The target is general transcription and DNA repair factor IIH subunit TFB5, from Microstromatales incertae sedis.

Target sequence: MRAIRSTLLTCDAALKQLLLSLEESRPNNARFVIEDLDETHLLVDSSMVDEIRSLLQEELDKNSWSLQEGA

Starting minibinder sequence: PLNKGEPFTLAEALRDLAENGEDADTRRIFVRKKGESHFRRYDAPYSPDYTLKDAIEASIRAYGLSKDDVEFIIVLN

Modelled complex:
């Protein structure tokens, strides 16, 4: 039996699909999605929340989504 | 309105799951508002027509919480 702390994330559909794509590219031991609840909610491992933020920021930077140049 | 569910610390919830958590007819989860120190137990039906999503949504309503502001302890296979 494995008990896991989980956080329900609220995100728009585009952000949710980005997160699912990022998770799919990771090794099985680094995946963070537990359950896809609905179009705007995703259940994730609570211990991964900060890493998820970092992954998302990295991906936005790589895709040249430069709304602001302030790094 | 606030409910009267018994509060559990993280350690207490994990112990309860280890000792009492598996039942053929029941899915046990723990839910809290983000930032709180304690969880509340919710026992949902375990059936083909009652999913983890259903249990999560029911626990949120039972304790008057919000989908935008919740954390859980759940059991994975």
């Amino acid at each position: 039996m494995r008990a896991i702390r989980s956080t329900l994330l609220t995100c728009d559909a585009a952000l949710k699909q980005l997160l699912l794509s990022l998770e799919e590219s990771r090794p099985n031991n680094a995946r963070f999605v537990i359950e896809d609840l609905d179009e705007t909610h995703l259940l994730v491992d609570s211990s991964m929340v900060d890493e998820i933020r970092s992954l998302l920021q990295e991906e936005l930077d790589k895709n040249s989504w430069s709304l602001q140049e302030g790094a | 309105p606030l409910n009267k569910g018994e509060p559990f610390t993280l350690a207490e919830a994990l112990r309860d799951l280890a000792e009492n958590g598996e039942d053929a007819d029941t899915r046990r989860i723990f839910v809290r508002k983000k930032g709180e120190s304690h969880f509340r137990r919710y026992d949902a039906p375990y059936s083909p027509d009652y999913t983890l999503k259903d249990a999560i949504e029911a626990s949120i309503r039972a304790y008057g919480l919000s989908k935008d502001d919740v954390e859980f302890i759940i059991v994975l296979n």

All structures and binding changes described here were computed, and none was confirmed by measurement.

## Step 1: Three aromatic residues

The binder received tyrosine in place of Leu10, phenylalanine in place of Glu71 and tryptophan in place of Phe72. Predicted binding was reduced, and no reliable complex emerged. Leu10, in the first helix, had rested against target Arg5. In the third strand, Glu71 had only grazed the target, while Phe72 had paired its backbone with target Ser6 and packed against Leu43. Added bulk may have disturbed this pairing, though no single edit could be blamed.

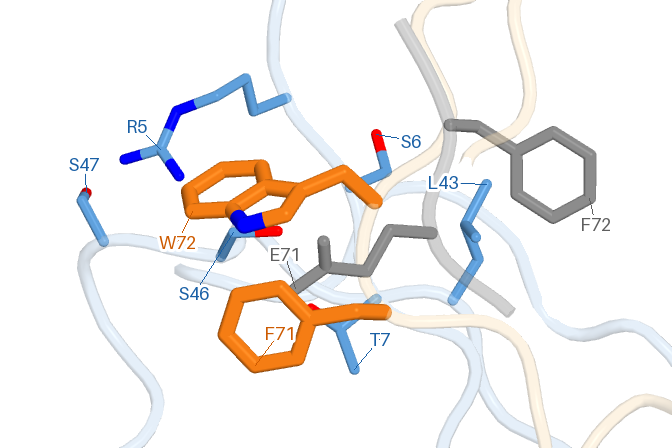
Tryptophan in place of Phe72 and phenylalanine in place of Glu71, laid onto the earlier pose near target Arg5, Ser6 and Leu43, with old side chains gray, new ones orange and target residues blue. These views use one predicted model apiece and draw its polar contacts as dashes; only those that persist from model to model count as bonds in the text.

## Step 2: A loop charge

Arginine in place of the binder's Glu6 left predicted binding unchanged. Neither residue made lasting contact with the target from this loop, so the reversed charge probably had little to act on.

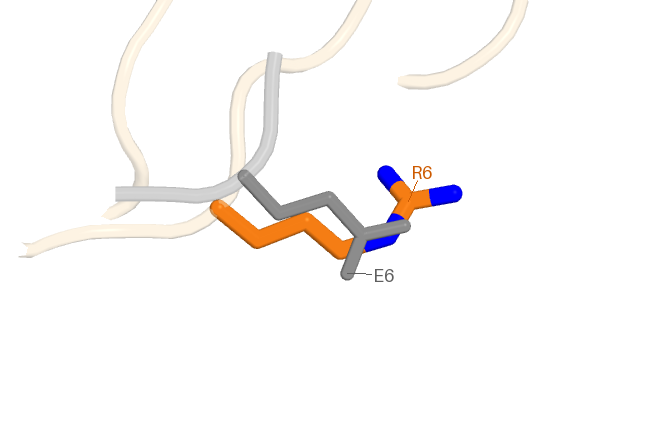
Arginine in place of Glu6, with no target residue close enough to draw.

## Step 3: Exchanging isomers

With isoleucine in place of the binder's Leu17 and leucine in place of Ile74, computed binding held level. Ile17 settled against target Ala3, which Leu17 had only brushed. Leu74 kept the backbone hydrogen bond to target Ile4, but its packing partner became Ser6 instead of Ile34. Contacts were rearranged without a net gain.

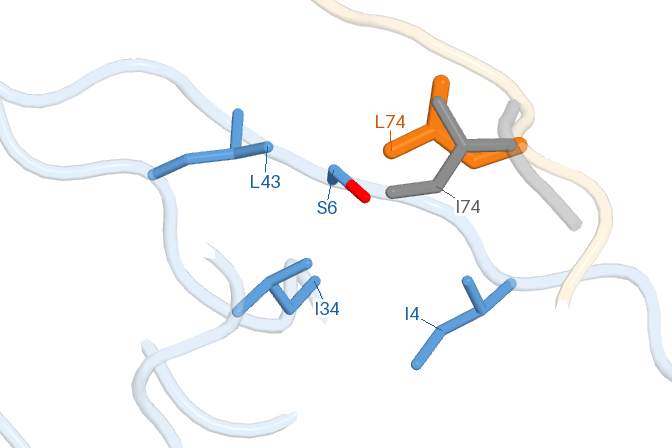
Leucine in place of Ile74, near target Ile4, Ser6, Ile34 and Leu43.

## Step 4: Position 14

Isoleucine in place of Leu14, in the binder's first helix, scored about level with the working design for predicted binding. Both side chains only skimmed target Ala3, so moving the branch point altered little.

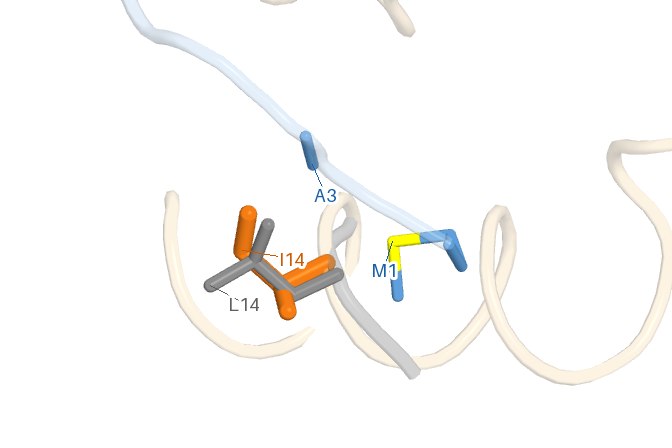
Isoleucine in place of Leu14, near target Met1 and Ala3.

## Step 5: Positions 18 and 68

Computed binding went down with leucine in place of the binder's Ala18 and histidine in place of Asp68, and the model could not place the binder with confidence. Ala18 had lain just within reach of target Met1, while Asp68, in a loop, had hydrogen-bonded to target Thr10. Losing that bond was a possible cause, but the edits were not separated.

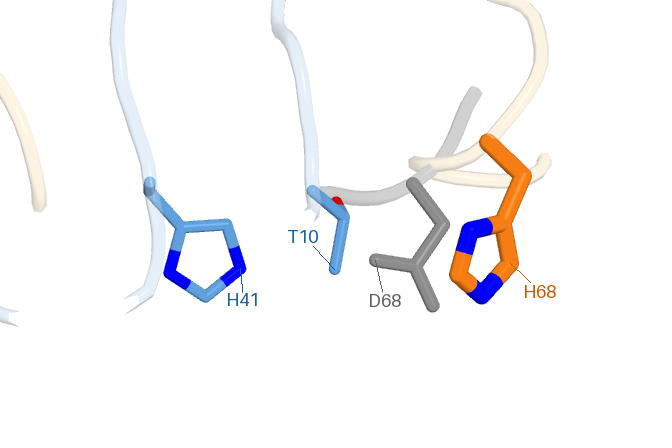
Histidine in place of Asp68, near target Thr10 and His41.

## Step 6: Positions 14, 18 and 72

This step put phenylalanine in place of the binder's Leu14, valine in place of Ala18 and tyrosine in place of Phe72. Predicted affinity was about the same, although the binder shifted. Phe14 reached target Ala3 and Arg5, Val18 grazed Ala3, and Tyr72 lay against Arg5 and Thr7 instead of Ser6 and Leu43. The binder's Asp68 and Ile74 lost hydrogen bonds to the target, perhaps offsetting the new packing.

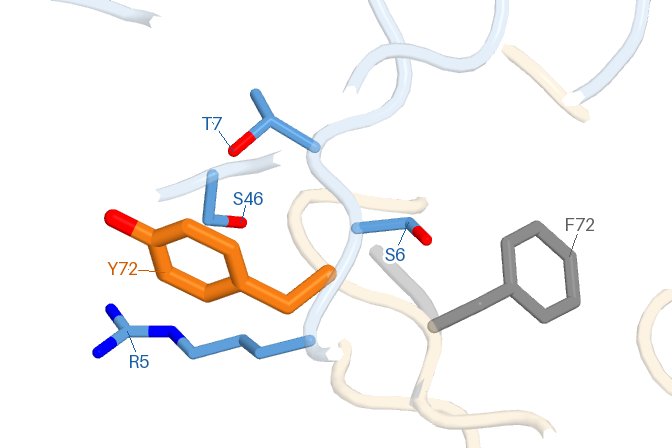
Tyrosine in place of Phe72, near target Arg5 and Thr7, with the old binder laid onto the new pose.

## Step 7: An amide at 71

Glutamine in place of the binder's Glu71 made no real difference to predicted binding. The pose moved, and Gln71 formed a backbone hydrogen bond with target Leu8. Meanwhile, the binder's Phe72 lost its backbone bond to target Ser6, and Asp68 its bond to Thr10. The strand seemed able to sit in more than one way. The working design remained the starting sequence.

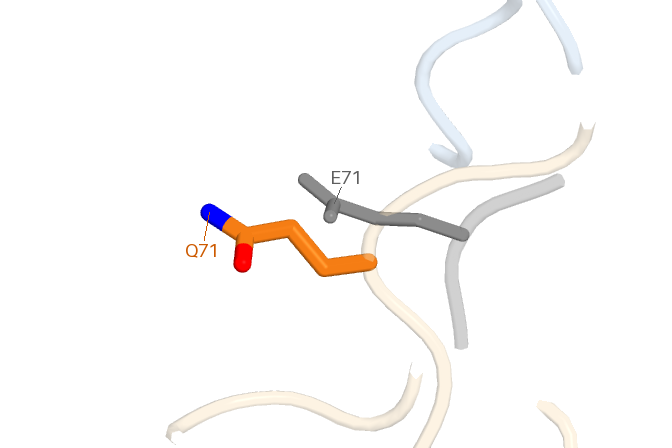
Glutamine in place of Glu71, with the old binder laid onto the new pose and no target residue close enough to draw.

## Step 8: Positions 56 and 71

Alanine in place of the binder's Ile56, together with methionine in place of Glu71, scored far below the working design for predicted binding and gave no dependable pose. Ile56, in the second helix, had packed against target Leu37, a hydrophobic contact that alanine was probably too short to keep. However, Glu71 had also been replaced in step 1, where the pose was likewise lost, so either edit could have contributed.

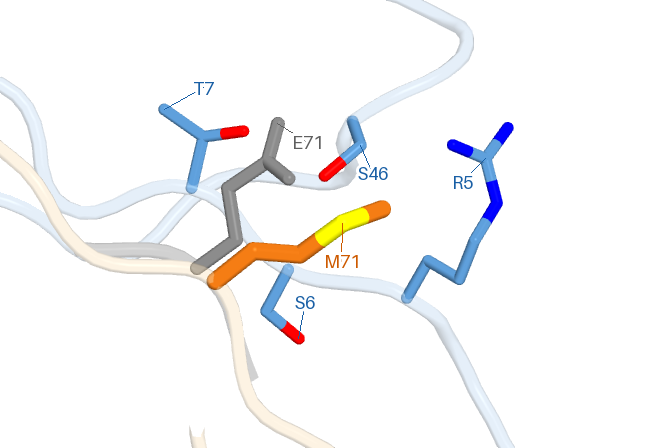
Methionine in place of Glu71, laid onto the earlier pose near target Arg5, Ser6, Thr7 and Ser46.

## Step 9: Positions 18 and 72

With leucine in place of the binder's Ala18 and glutamate in place of Phe72, predicted binding was greatly improved. Leu18 only brushed target Met1 and Ala3. Glu72 gave up phenylalanine's contacts with target Ser6 and Leu43, instead forming a salt bridge with Arg5 and a hydrogen bond to Ser46.

The strand pairing also slipped by one residue. The binder's Glu71 now paired with target Leu8, as Val70 had, and Ile73 with Ser6, as Phe72 had, while Ile74 let go of target Ile4 and Ile34. Neighboring side chains in a strand point opposite ways, so this slip plausibly let a carboxylate face the positive Arg5 while Ile73 covered the hydrophobic Leu43. Both edits entered the working design.

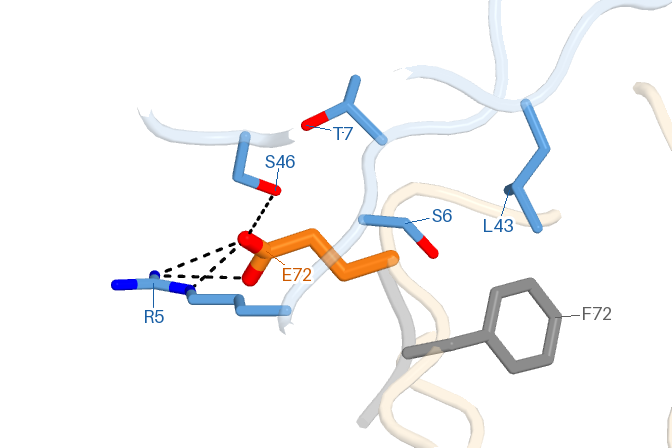
Glutamate in place of Phe72, near target Arg5, Ser6, Leu43 and Ser46.

## Step 10: Proline in the strand

Proline in place of the binder's Ile73 sent computed binding sharply down, leaving no trustworthy complex. Ile73 had hydrogen-bonded through its backbone to target Ser6 and packed against Leu43. Proline lacks a backbone amide hydrogen and fits poorly within a paired strand, so it probably broke the pairing at its center.

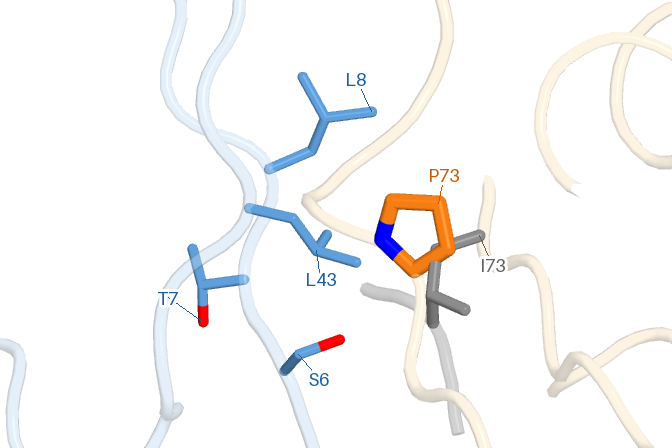
Proline in place of Ile73, laid onto the earlier pose near target Ser6, Leu8 and Leu43.

## Step 11: Positions 22, 72 and 74

The binder took tyrosine in place of Glu22, isoleucine in place of Glu72 and lysine in place of Ile74. Predicted affinity was much lower, and the pose became uncertain. Glu22, in a loop, had touched target Met1, and both strand residues had contacted Arg5. Removing the salt bridge while placing a positive lysine near that arginine was a likely cause, though the effects could not be disentangled.

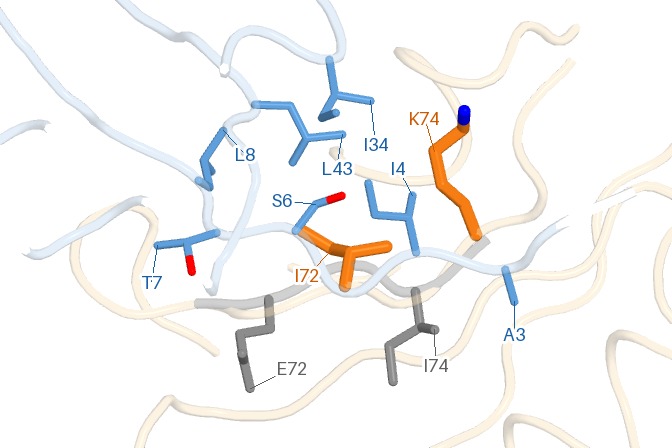
Isoleucine in place of Glu72 and lysine in place of Ile74, near target Ile4, Ser6, Ile34 and Leu43.

## Step 12: Positions 52, 57 and 67

Predicted binding was unchanged by methionine in place of the binder's Leu52, serine in place of Glu57 and arginine in place of Lys67. In the second helix, Met52 packed more fully against target Glu35, and Ser57 lost a marginal contact with Leu37. In the loop, Arg67 kept the salt bridge to target Asp38 and added a hydrogen bond to the Leu37 backbone. Either positive residue appeared adequate there.

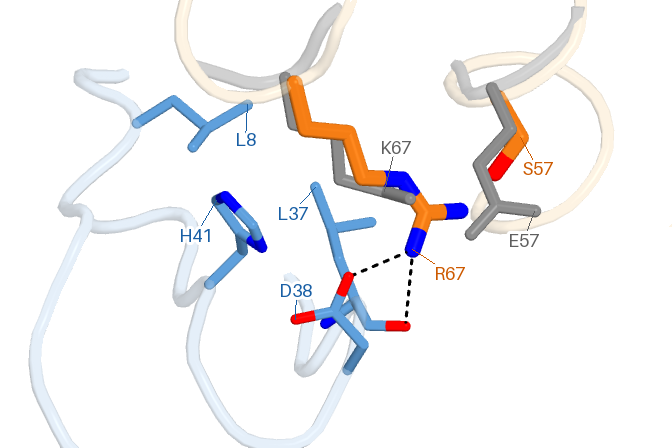
Arginine in place of Lys67 and serine in place of Glu57, near target Leu37, Asp38 and His41.

## Step 13: Phenylalanine at 72

With phenylalanine in place of the binder's Glu72, computed binding went down steeply. The ring lay against target Thr7 and could replace neither the salt bridge to Arg5 nor the hydrogen bond to Ser46. The binder's Ile73 also lost a hydrogen bond to target Ser6. Because Leu18 stayed, this reversal isolated Glu72 as essential to the predicted gain in step 9.

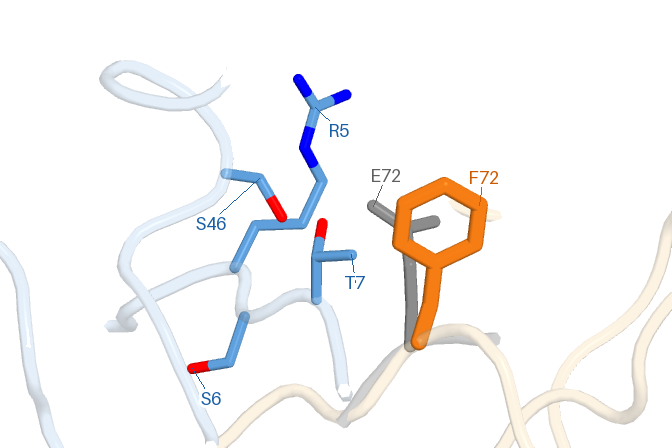
Phenylalanine in place of Glu72, near target Arg5, Thr7 and Ser46.

## Step 14: An added hydroxyl

Tyrosine in place of the binder's Phe39 left predicted affinity where it was. This loop position had made no lasting target contact, and tyrosine reached only the fringe of target Arg5, apparently too little to matter.

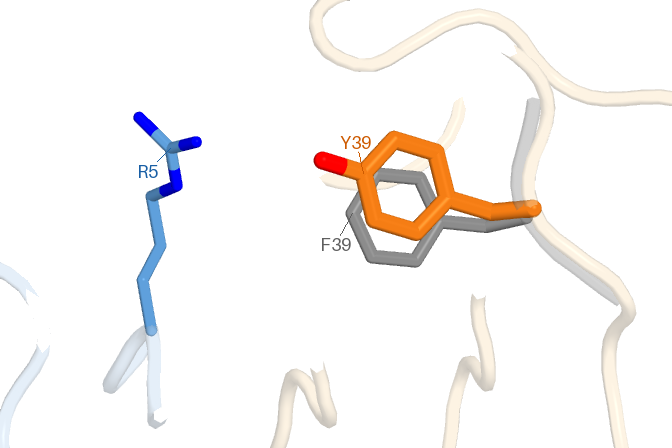
Tyrosine in place of Phe39, near target Arg5.

## Step 15: Positions 52 and 72

Tryptophan in place of the binder's Leu52, combined with isoleucine in place of Glu72, greatly reduced predicted binding, and no convincing pose was found. Leu52 had only grazed target Glu35, and a large ring there may have added strain. The simpler inference was that, as in steps 11 and 13, target Arg5 had lost its acidic partner.

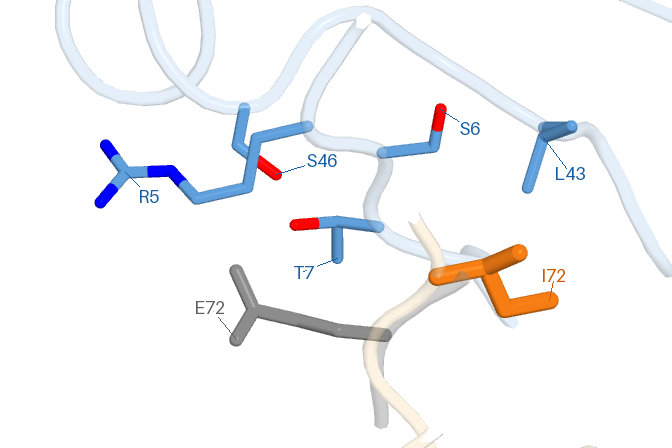
Isoleucine in place of Glu72, near target Arg5, Ser6 and Ser46.

## Step 16: Leucine at 74

Leucine in place of the binder's Ile74 raised predicted affinity and was carried forward. Both residues packed against target Arg5, so the local contacts did not explain the gain, although the binder's Leu18 now settled against target Arg2 and Ala3. The same edit had been part of a neutral pair in step 3, before the strand slipped, suggesting that its value depended on context.

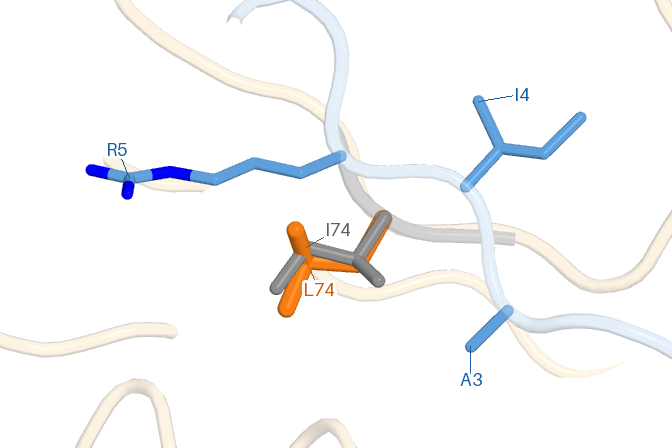
Leucine in place of Ile74, near target Ala3, Ile4 and Arg5.

## Step 17: Positions 31, 34 and 75

Computed binding went up with isoleucine in place of the binder's Val31, glutamate in place of Lys34 and phenylalanine in place of Val75, and all three were kept. Ile31, in the first strand, and Glu34, in a loop, made no lasting target contact. Phe75 retained valine's backbone bond to target Ile4 and added packing against Ile4 and Ile34. Covering that hydrophobic patch was a plausible source of the gain, though it was not tested alone. The gain came even though the binder's Glu72 lost its bond to target Ser46 and Leu18 its contact with Arg2.

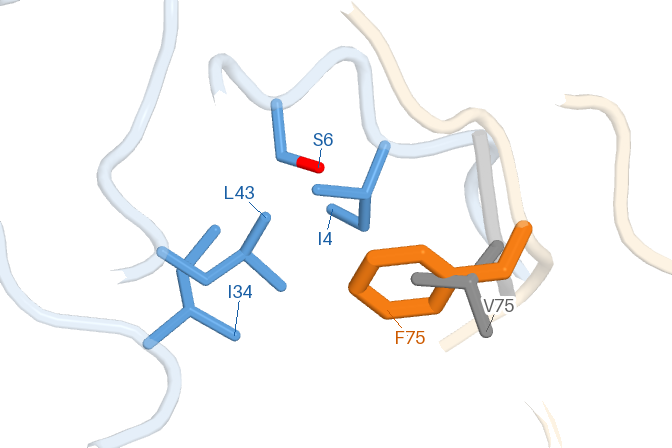
Phenylalanine in place of Val75, near target Ile4, Ser6, Ile34 and Leu43.

## The resulting design

The design from step 17 was the best overall, with a confidently modelled interface and predicted binding far above that of the start. Its new residues were Leu18, Ile31, Glu34, Glu72, Leu74 and Phe75.

Final sequence: PLNKGEPFTLAEALRDLLENGEDADTRRIFIRKEGESHFRRYDAPYSPDYTLKDAIEASIRAYGLSKDDVEEILFLN

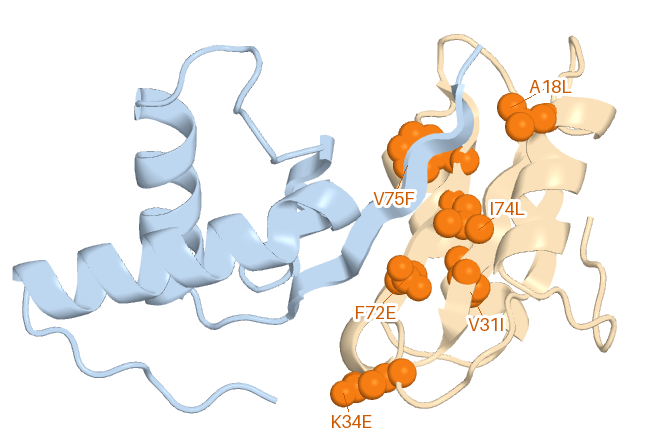
The whole final complex, with the target pale blue, the binder pale orange and side chains that differ from the start as orange spheres.

## What the target wants

The predictions favored a binder strand, residues 71 to 77, paired backbone to backbone with target Leu8, Ser6, Ile4 and Arg2. The clearest side-chain preference was glutamate at binder position 72, facing target Arg5, with leucine beside it at 74. On the strand's other face, the favored design had hydrophobic Ile73 against target Leu43 and Phe75 against Ile4 and Ile34.

Around the strand, it kept a positive residue at binder position 67 for target Asp38, Lys53 and Ile56 against target Leu37, and leucines at 10 and 18 against target Arg5 and Ala3. Edits to loop positions 6 and 39 made little difference.

The predictions argued most firmly against proline at binder position 73 and against trading Glu72 for a hydrophobic residue. Lysine at 74, alanine at 56, histidine at 68 and large nonpolar residues at 71 also warranted caution, although each appeared only alongside other edits.